A tryptophan on a helix, with glutamates nearby and a leucine and a phenylalanine for company, is the landmark of this binding site. It belongs to a DUF4303 domain-containing protein from Bacteroidales, and the design facing it is a 70-residue helical minibinder.

Target sequence: MSKKKKLDISLYKKEMLQLVNEAIEKMKTEKQDFEVFTICIYTDFNSCYSAVCLDRKEHSDKSLAKSRKWEEEQYQRYLMQGNLEQAELFKPSDEVRETNPSEFELSDFVSIENASFPENYEEDYSEECWEIATPILSEVAQIAYKEVKEKLRIHPLFELAINGEEDWYYPIIPIE

Starting binder: MRTKKQRIMRRIFRLANSYDPDKNPLYEHILKRLFKLLGDITIEEVEKLFPPDHPDAEKVLKKFKKYKNE

Predicted structure:
Amino acid sequence: MSKKKKLDISLYKKEMLQLVNEAIEKMKTEKQDFEVFTICIYTDFNSCYSAVCLDRKEHSDKSLAKSRKWEEEQYQRYLMQGNLEQAELFKPSDEVRETNPSEFELSDFVSIENASFPENYEEDYSEECWEIATPILSEVAQIAYKEVKEKLRIHPLFELAINGEEDWYYPIIPIE
Amino acid sequence: MRTKKQRIMRRIFRLANSYDPDKNPLYEHILKRLFKLLGDITIEEVEKLFPPDHPDAEKVLKKFKKYKNE
């Protein structure tokens, strides 16, 4: 049994490009009327799992409205109690899109158990994996952005994001 | 202005409020990751951030205990 084997860079890139292509082809055949507002390409090294998740603006707006209603209720509750620190956690934000891929309309639309991940990786290897993986995932995201824009219906404010070590949503800035 | 810990806790609260165990496995992956990002925070510290009778606190604390490997 091989322990502490490193991320197979070449295979990871191939897996993620294939996953993106699978998402695009499935959208073209199954979701022809779906106008893509947000896409997130997500990798979890602890679970050997990657997914592509997609959202529409209508669903994003509904998700935000639900969250804001709940946040406002909690915010006022803690303000009435004089608990300003707790109230700050619930102060409604001015976000313009749902950014949590698990709340997207097509969450886990396509997924893969990555064979490229090191065997027996534990939580303690996450930083090292992210240092190697983030440039690769960013490169995949640039390719995916062009492919999605070319092949799918997209909203004028379309955004593509990847996750990283500390957050689930890092929007990319497309390179021409 | 929110600190890093406050931002992570806010995300955990939003996930707990919308939790649906049948929805998809990504929800659990994200929730587990958020608890890992909190670091060495104790169960007592997490409980301090919830009022005792908050319905979502029970759901979040149950998941916290599961994901802390304790």

All structures here are computed, and each outcome reflects how a prediction model rates the interface, with nothing measured. Every mutant is built on the template, the best design so far. Residues belong to the binder unless marked as the target's.

## Mutant 1

What follows from two conservative swaps, R10K in helix 1 and L26I in helix 2?

Prediction: The pair is neutral, and the template stays. Lys10 keeps the salt bridge to target Glu71 but lacks arginine's hydrogen bonds to the backbone of target Leu89 and Lys91. Ile26 still rests against target Tyr42, Tyr49 and Ser102, letting go of target Pro101. Preserving charge at one site and hydrophobic bulk at the other appears sufficient.

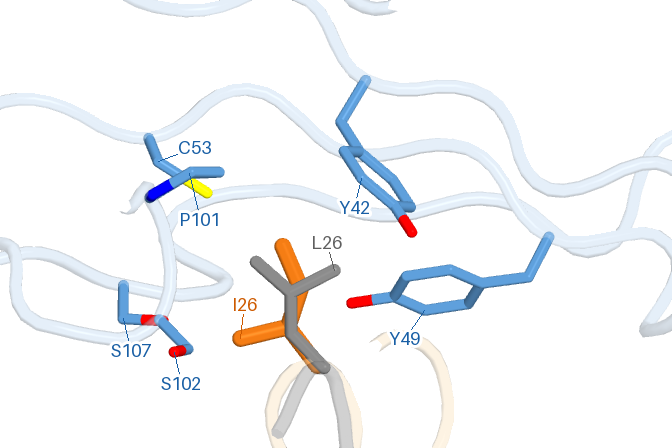
L26I beside target Tyr42, Tyr49, Pro101 and Ser102, with the old side chain gray, the new one orange and target residues blue. Here and below, any dashes link polar atoms that lie close in one sampled model; the description keeps to bonds found in a majority of the models.

## Mutant 2

How does the binder fare with two tyrosines, R2Y in the opening loop and F13Y in helix 1?

Prediction: It ranks about level with the template, which is retained. Tyr2 keeps a hydrogen bond to the backbone of target Glu88 but loses the one to target Lys91. Tyr13 lies against target Trp70 and Phe90, as phenylalanine does, and adds a hydrogen bond to target Glu71. Gain and loss may cancel, or both may be minor.

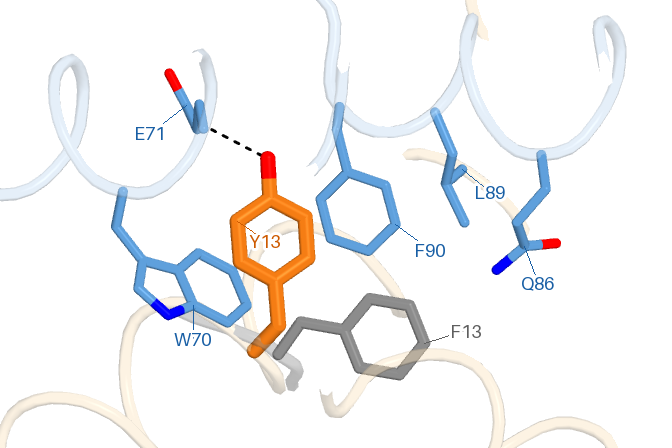
F13Y with target Trp70, Glu71 and Phe90.

## Mutant 3

What happens when Q6H in helix 1 accompanies K23D in the following loop?

Prediction: The mutant ranks lower. Gln6 leans on target Leu89, while Lys23 has no steady partner. The mutant cannot be placed reliably on the target, so its contacts offer no explanation, though an added carboxylate may suit this acidic site poorly.

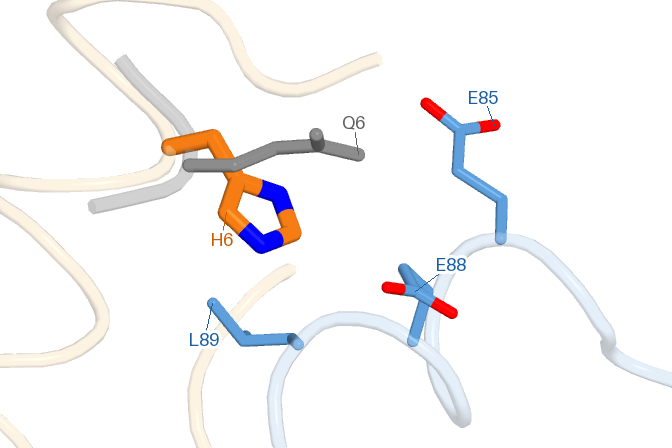
Q6H near target Glu85, Glu88 and Leu89.

## Mutant 4

Where do F13E in helix 1 and P25Y at the start of helix 2 leave the design?

Prediction: The swaps are deleterious, and the binding geometry becomes uncertain. Phe13 contacts target Trp70 and Phe90, and Pro25 contacts target Asp108. Putting a charge against aromatic rings is plausibly costly, but the bulky Tyr25 could also contribute.

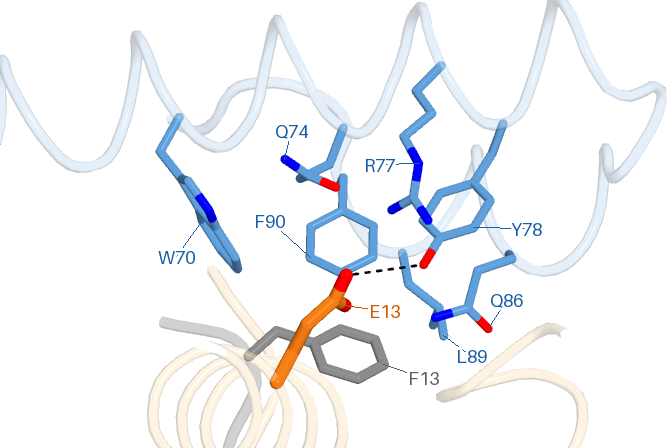
F13E among target Trp70, Leu89 and Phe90.

## Mutant 5

What is the effect of two acidic swaps, K23E in the loop and H29D in helix 2?

Prediction: This design ranks lower, with no dependable model of the complex. In the template, His29 hydrogen-bonds to target Asp44 and Ser47 and lies against target Tyr49. An aspartate there would probably repel target Asp44, and Glu23 again replaces a positive charge with a negative one.

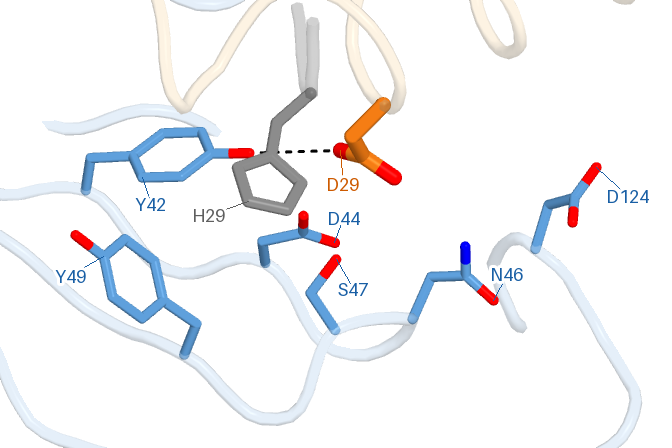
H29D with target Asp44, Ser47 and Tyr49.

## Mutant 6

F13L and N17H sit a turn apart on helix 1. How do they perform together?

Prediction: The mutant ranks higher and becomes the template. Leu13 gives up phenylalanine's contact with target Trp70 and nestles against target Leu89 and Phe90. His17, like asparagine, meets target Trp70, now offering a ring. Elsewhere, Arg2 gains a salt bridge to target Glu88, Pro25 reaches target Tyr49, and Pro51 reaches target Phe90. The pair may fit the hydrophobic patch better, though neither swap can be credited alone.

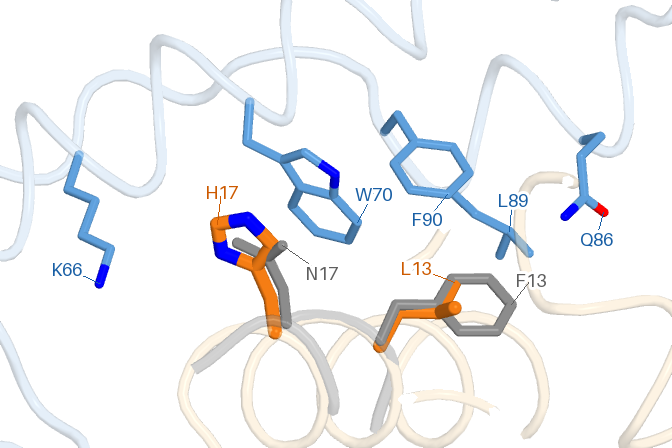
F13L and N17H facing target Trp70, Leu89 and Phe90.

## Mutant 7

What comes of L15H in helix 1 combined with H29Y in helix 2?

Prediction: The combination is beneficial, and both swaps carry forward. Leu15 only grazes target Asn100 and Ser102, whereas His15 hydrogen-bonds to that asparagine. Tyr29 forfeits histidine's hydrogen bonds but lies against target Ser47 and Tyr49, suggesting that an uncharged ring serves here without them. Lys23 also gains a hydrogen bond to the backbone of target Ser102.

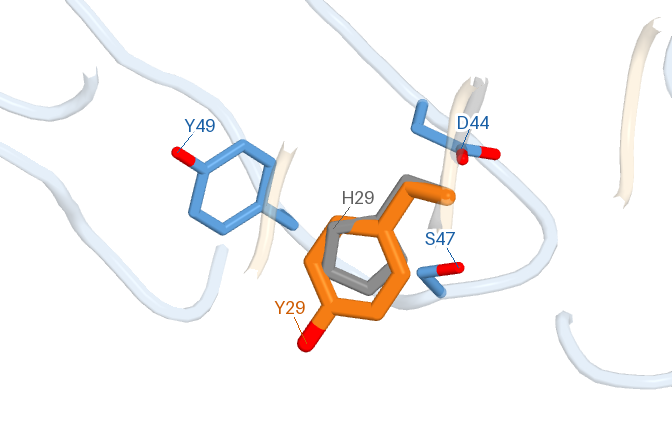
H29Y beside target Asp44, Ser47 and Tyr49.

## Mutant 8

How does the design respond to R10G and R14F, both in helix 1?

Prediction: It ranks far lower, and no trustworthy arrangement of the two chains emerges. In the template, both arginines form salt bridges with target Glu71, and Arg14 also pairs with target Glu95. Neither replacement can do this, which probably explains much of the drop. Glycine may also loosen the helix.

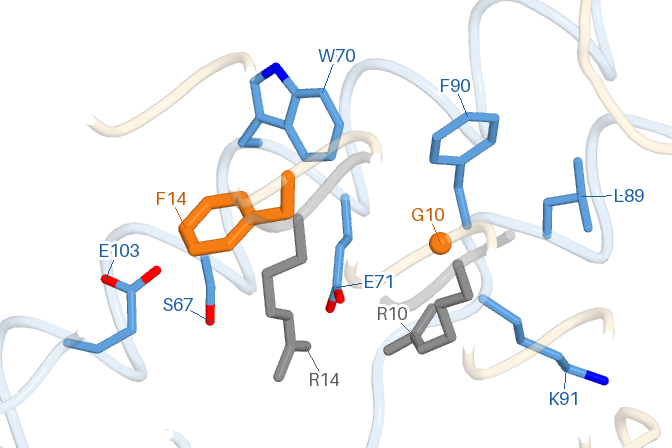
R10G and R14F with target Ser67, Glu71, Leu89 and Lys91.

## Mutant 9

What do K4T, early in helix 1, and N24H, just before helix 2, bring about?

Prediction: They are strongly deleterious together, leaving the binder's placement in doubt. Threonine cannot reproduce the salt bridge from Lys4 to target Glu166. Asn24 hydrogen-bonds to target Ser107 and touches target Asp108, in a space that may not suit a larger ring. Either change could be responsible.

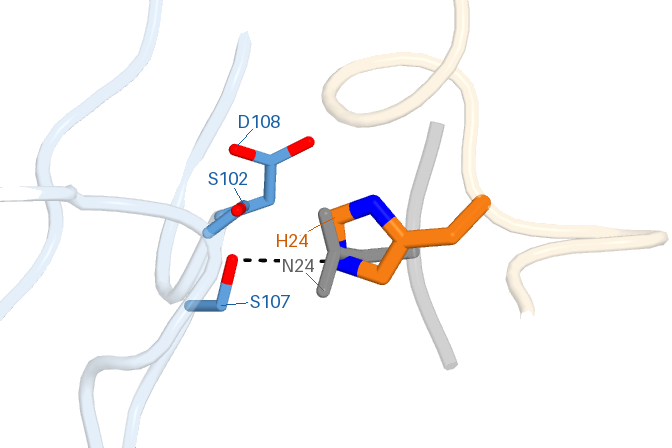
N24H near target Ser102, Ser107 and Asp108.

## Mutant 10

How does a mutant with R14Q in helix 1 and L37F in helix 2 compare?

Prediction: It ranks well below the template. Gln14 hydrogen-bonds to target Glu71, but arginine's salt bridges to target Glu71 and Glu95 are gone. Phe37 keeps leucine's contact with target Glu166 and adds target Glu165, while Lys23, Leu49 and Pro51 lose contacts. The missing charge is a likely cause, although it is not tested alone.

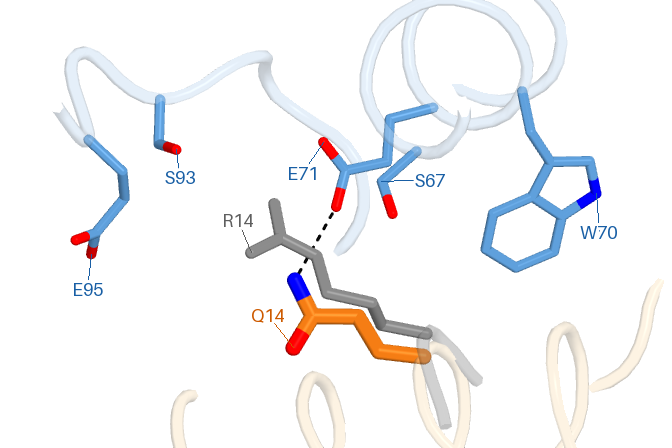
R14Q with target Ser67, Glu71 and Glu95.

## Mutant 11

What results from N24D in the loop and I30M in helix 2?

Prediction: The effect is strongly deleterious, and the modelled complex is too uncertain to read. Asp24 would put a negative charge where asparagine touches target Asp108. Ile30 fits against target Tyr42, Pro101 and Trp168, a surface that flexible methionine may fill less well.

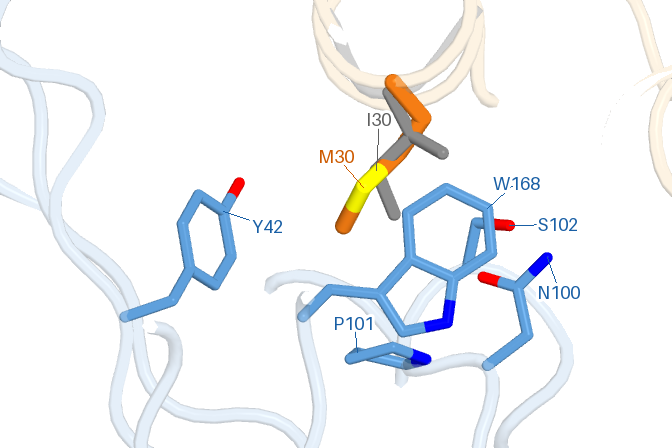
I30M among target Tyr42, Pro101 and Trp168.

## Mutant 12

Where does the design rank with R2H in the opening loop and L34W in helix 2?

Prediction: It ranks lower. Arg2 forms a salt bridge with target Glu88 and hydrogen-bonds to the backbone of target Glu88 and Lys91, while His2 merely brushes the glutamate. Trp34 touches target Trp168 just as leucine does. His17 gains a hydrogen bond to target Trp70, apparently too little to offset losses at position 2 and at Met9, Lys23 and Pro51.

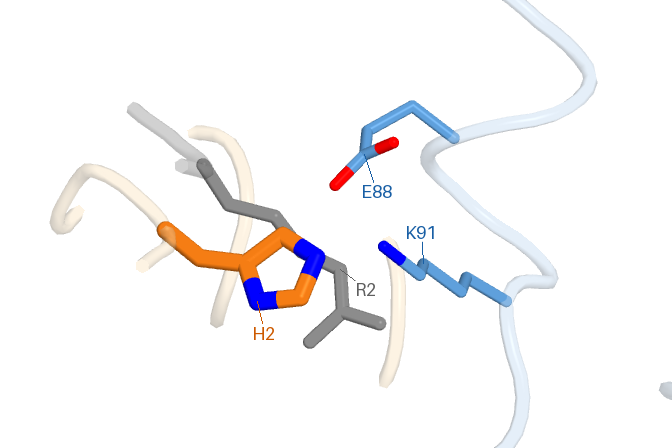
R2H beside target Glu88 and Lys91.

## Mutant 13

What happens with L37M in helix 2 and F50E in the loop after helix 3?

Prediction: The mutant ranks far lower. Contacts at the swapped positions hardly explain this: Met37 still meets target Glu166, and Glu50 loses only a glancing touch with target Tyr78. Elsewhere, Lys4 loses its salt bridge to target Glu166, Leu13 parts from target Leu89, and Pro51 from target Gln74. Phe50 may help hold the binder in shape.

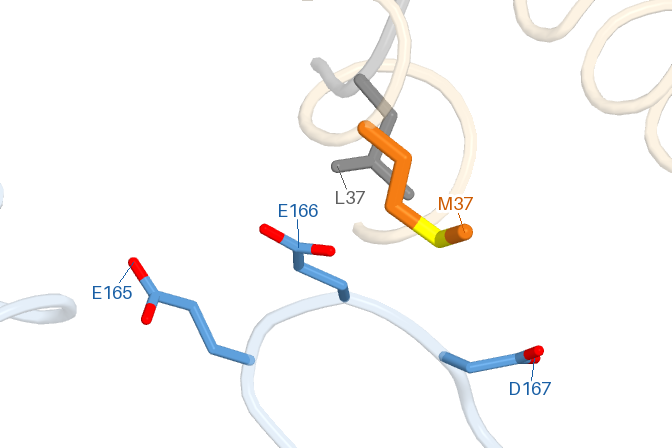
L37M near target Glu165, Glu166 and Asp167.

## Mutant 14

What is the outcome of K4R and H15V, both in helix 1?

Prediction: The pair is beneficial and joins the template. Arg4 preserves the salt bridge to target Glu166. Val15 trades histidine's hydrogen bond to target Asn100 for contact with target Trp168, although Leu34 slips off that ring in this model. Nonpolar packing may be worth more here than the hydrogen bond, but arginine could share the credit.

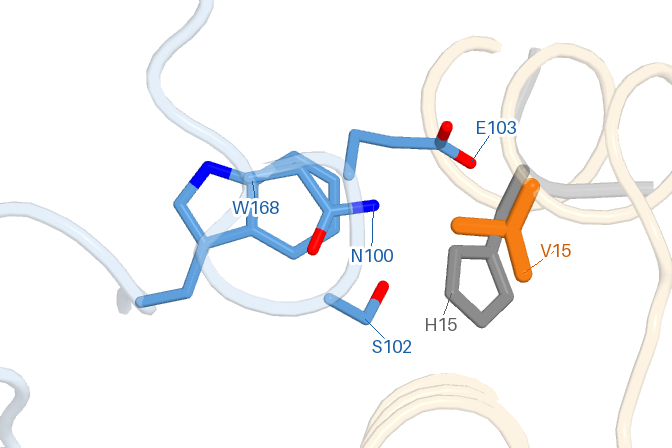
H15V with target Asn100 and Trp168.

## Mutant 15

How do K36L in helix 2 and L49K in helix 3 affect the design?

Prediction: It ranks higher, giving a new template. Lys36 scarcely reaches target Asn46, whereas Leu36 settles against target Asn46 and Glu123. Lys49 keeps the backbone hydrogen bond to target Gln86 and adds a salt bridge to target Glu85 and packing with target Leu89. Arg11 also engages target Glu166 and Asp167 more fully. Both swaps plausibly help.

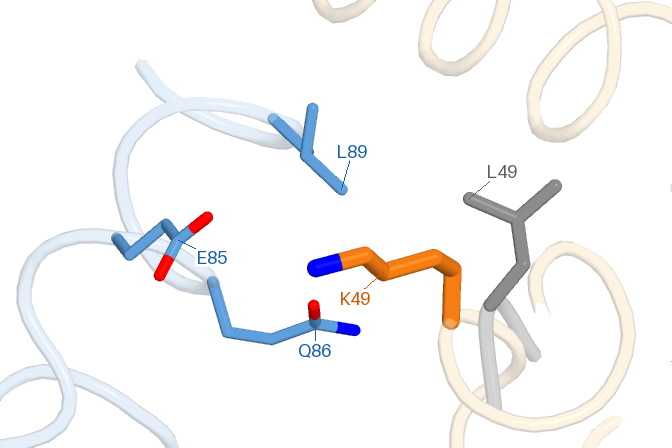
L49K beside target Glu85, Gln86 and Leu89.

## Mutant 16

What follows from R2W in the opening loop and R11K in helix 1?

Prediction: The swaps are deleterious and are not kept. Trp2 lies against target Glu88 and Lys91 but cannot form arginine's salt bridge. Lys11 retains the salt bridge to target Asp167 and contact with target Trp168, yet loses the hydrogen bond to the backbone of target Glu166. Arg10 also loses its salt bridge to target Glu71, so reduced charge pairing is a reasonable explanation.

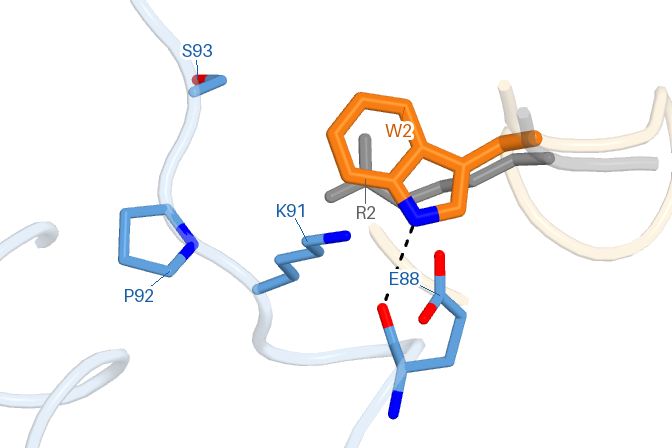
R2W with target Glu88 and Lys91.

## What this target wants

The best design overall is mutant 15, which ranks far higher than the start and differs from it by K4R, F13L, L15V, N17H, H29Y, K36L and L49K.

Final binder: MRTRKQRIMRRILRVAHSYDPDKNPLYEYILKRLFLLLGDITIEEVEKKFPPDHPDAEKVLKKFKKYKNE

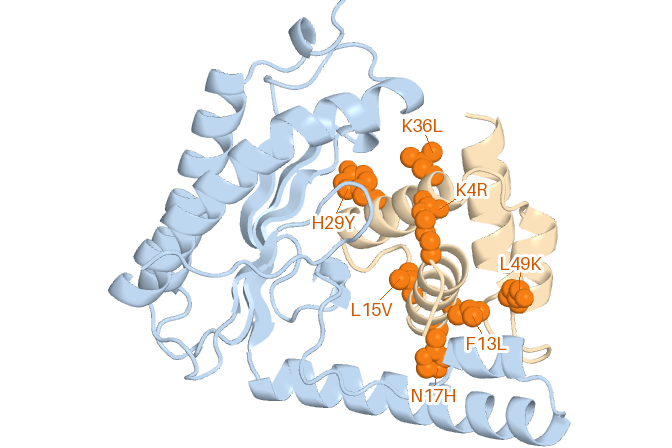
The final complex, with the target pale blue, the binder pale orange and side chains that differ from the start as orange spheres.

The predictions favor positive side chains facing the target's acids: Arg2 at target Glu88, Arg4 at target Glu166, Arg11 at target Asp167, Lys49 at target Glu85, and Arg10 and Arg14 at target Glu71, with Arg14 also reaching target Glu95. Lysine appears tolerable at position 10.

They also favor uncharged packing around the target's aromatic residues. Leu13, His17 and Pro51 cover the patch of target Trp70, Leu89 and Phe90. Aliphatic Val15, Ile30 and Leu34 gather around target Trp168 in the final model, and Leu26 and Tyr29 meet target Tyr49.

Because the swaps come in pairs, individual blame is tentative. Still, the predictions argue against acids at binder positions 13, 23, 24, 29 and 50, against removing the charge of Arg14, and against replacing Asn24 or Leu37.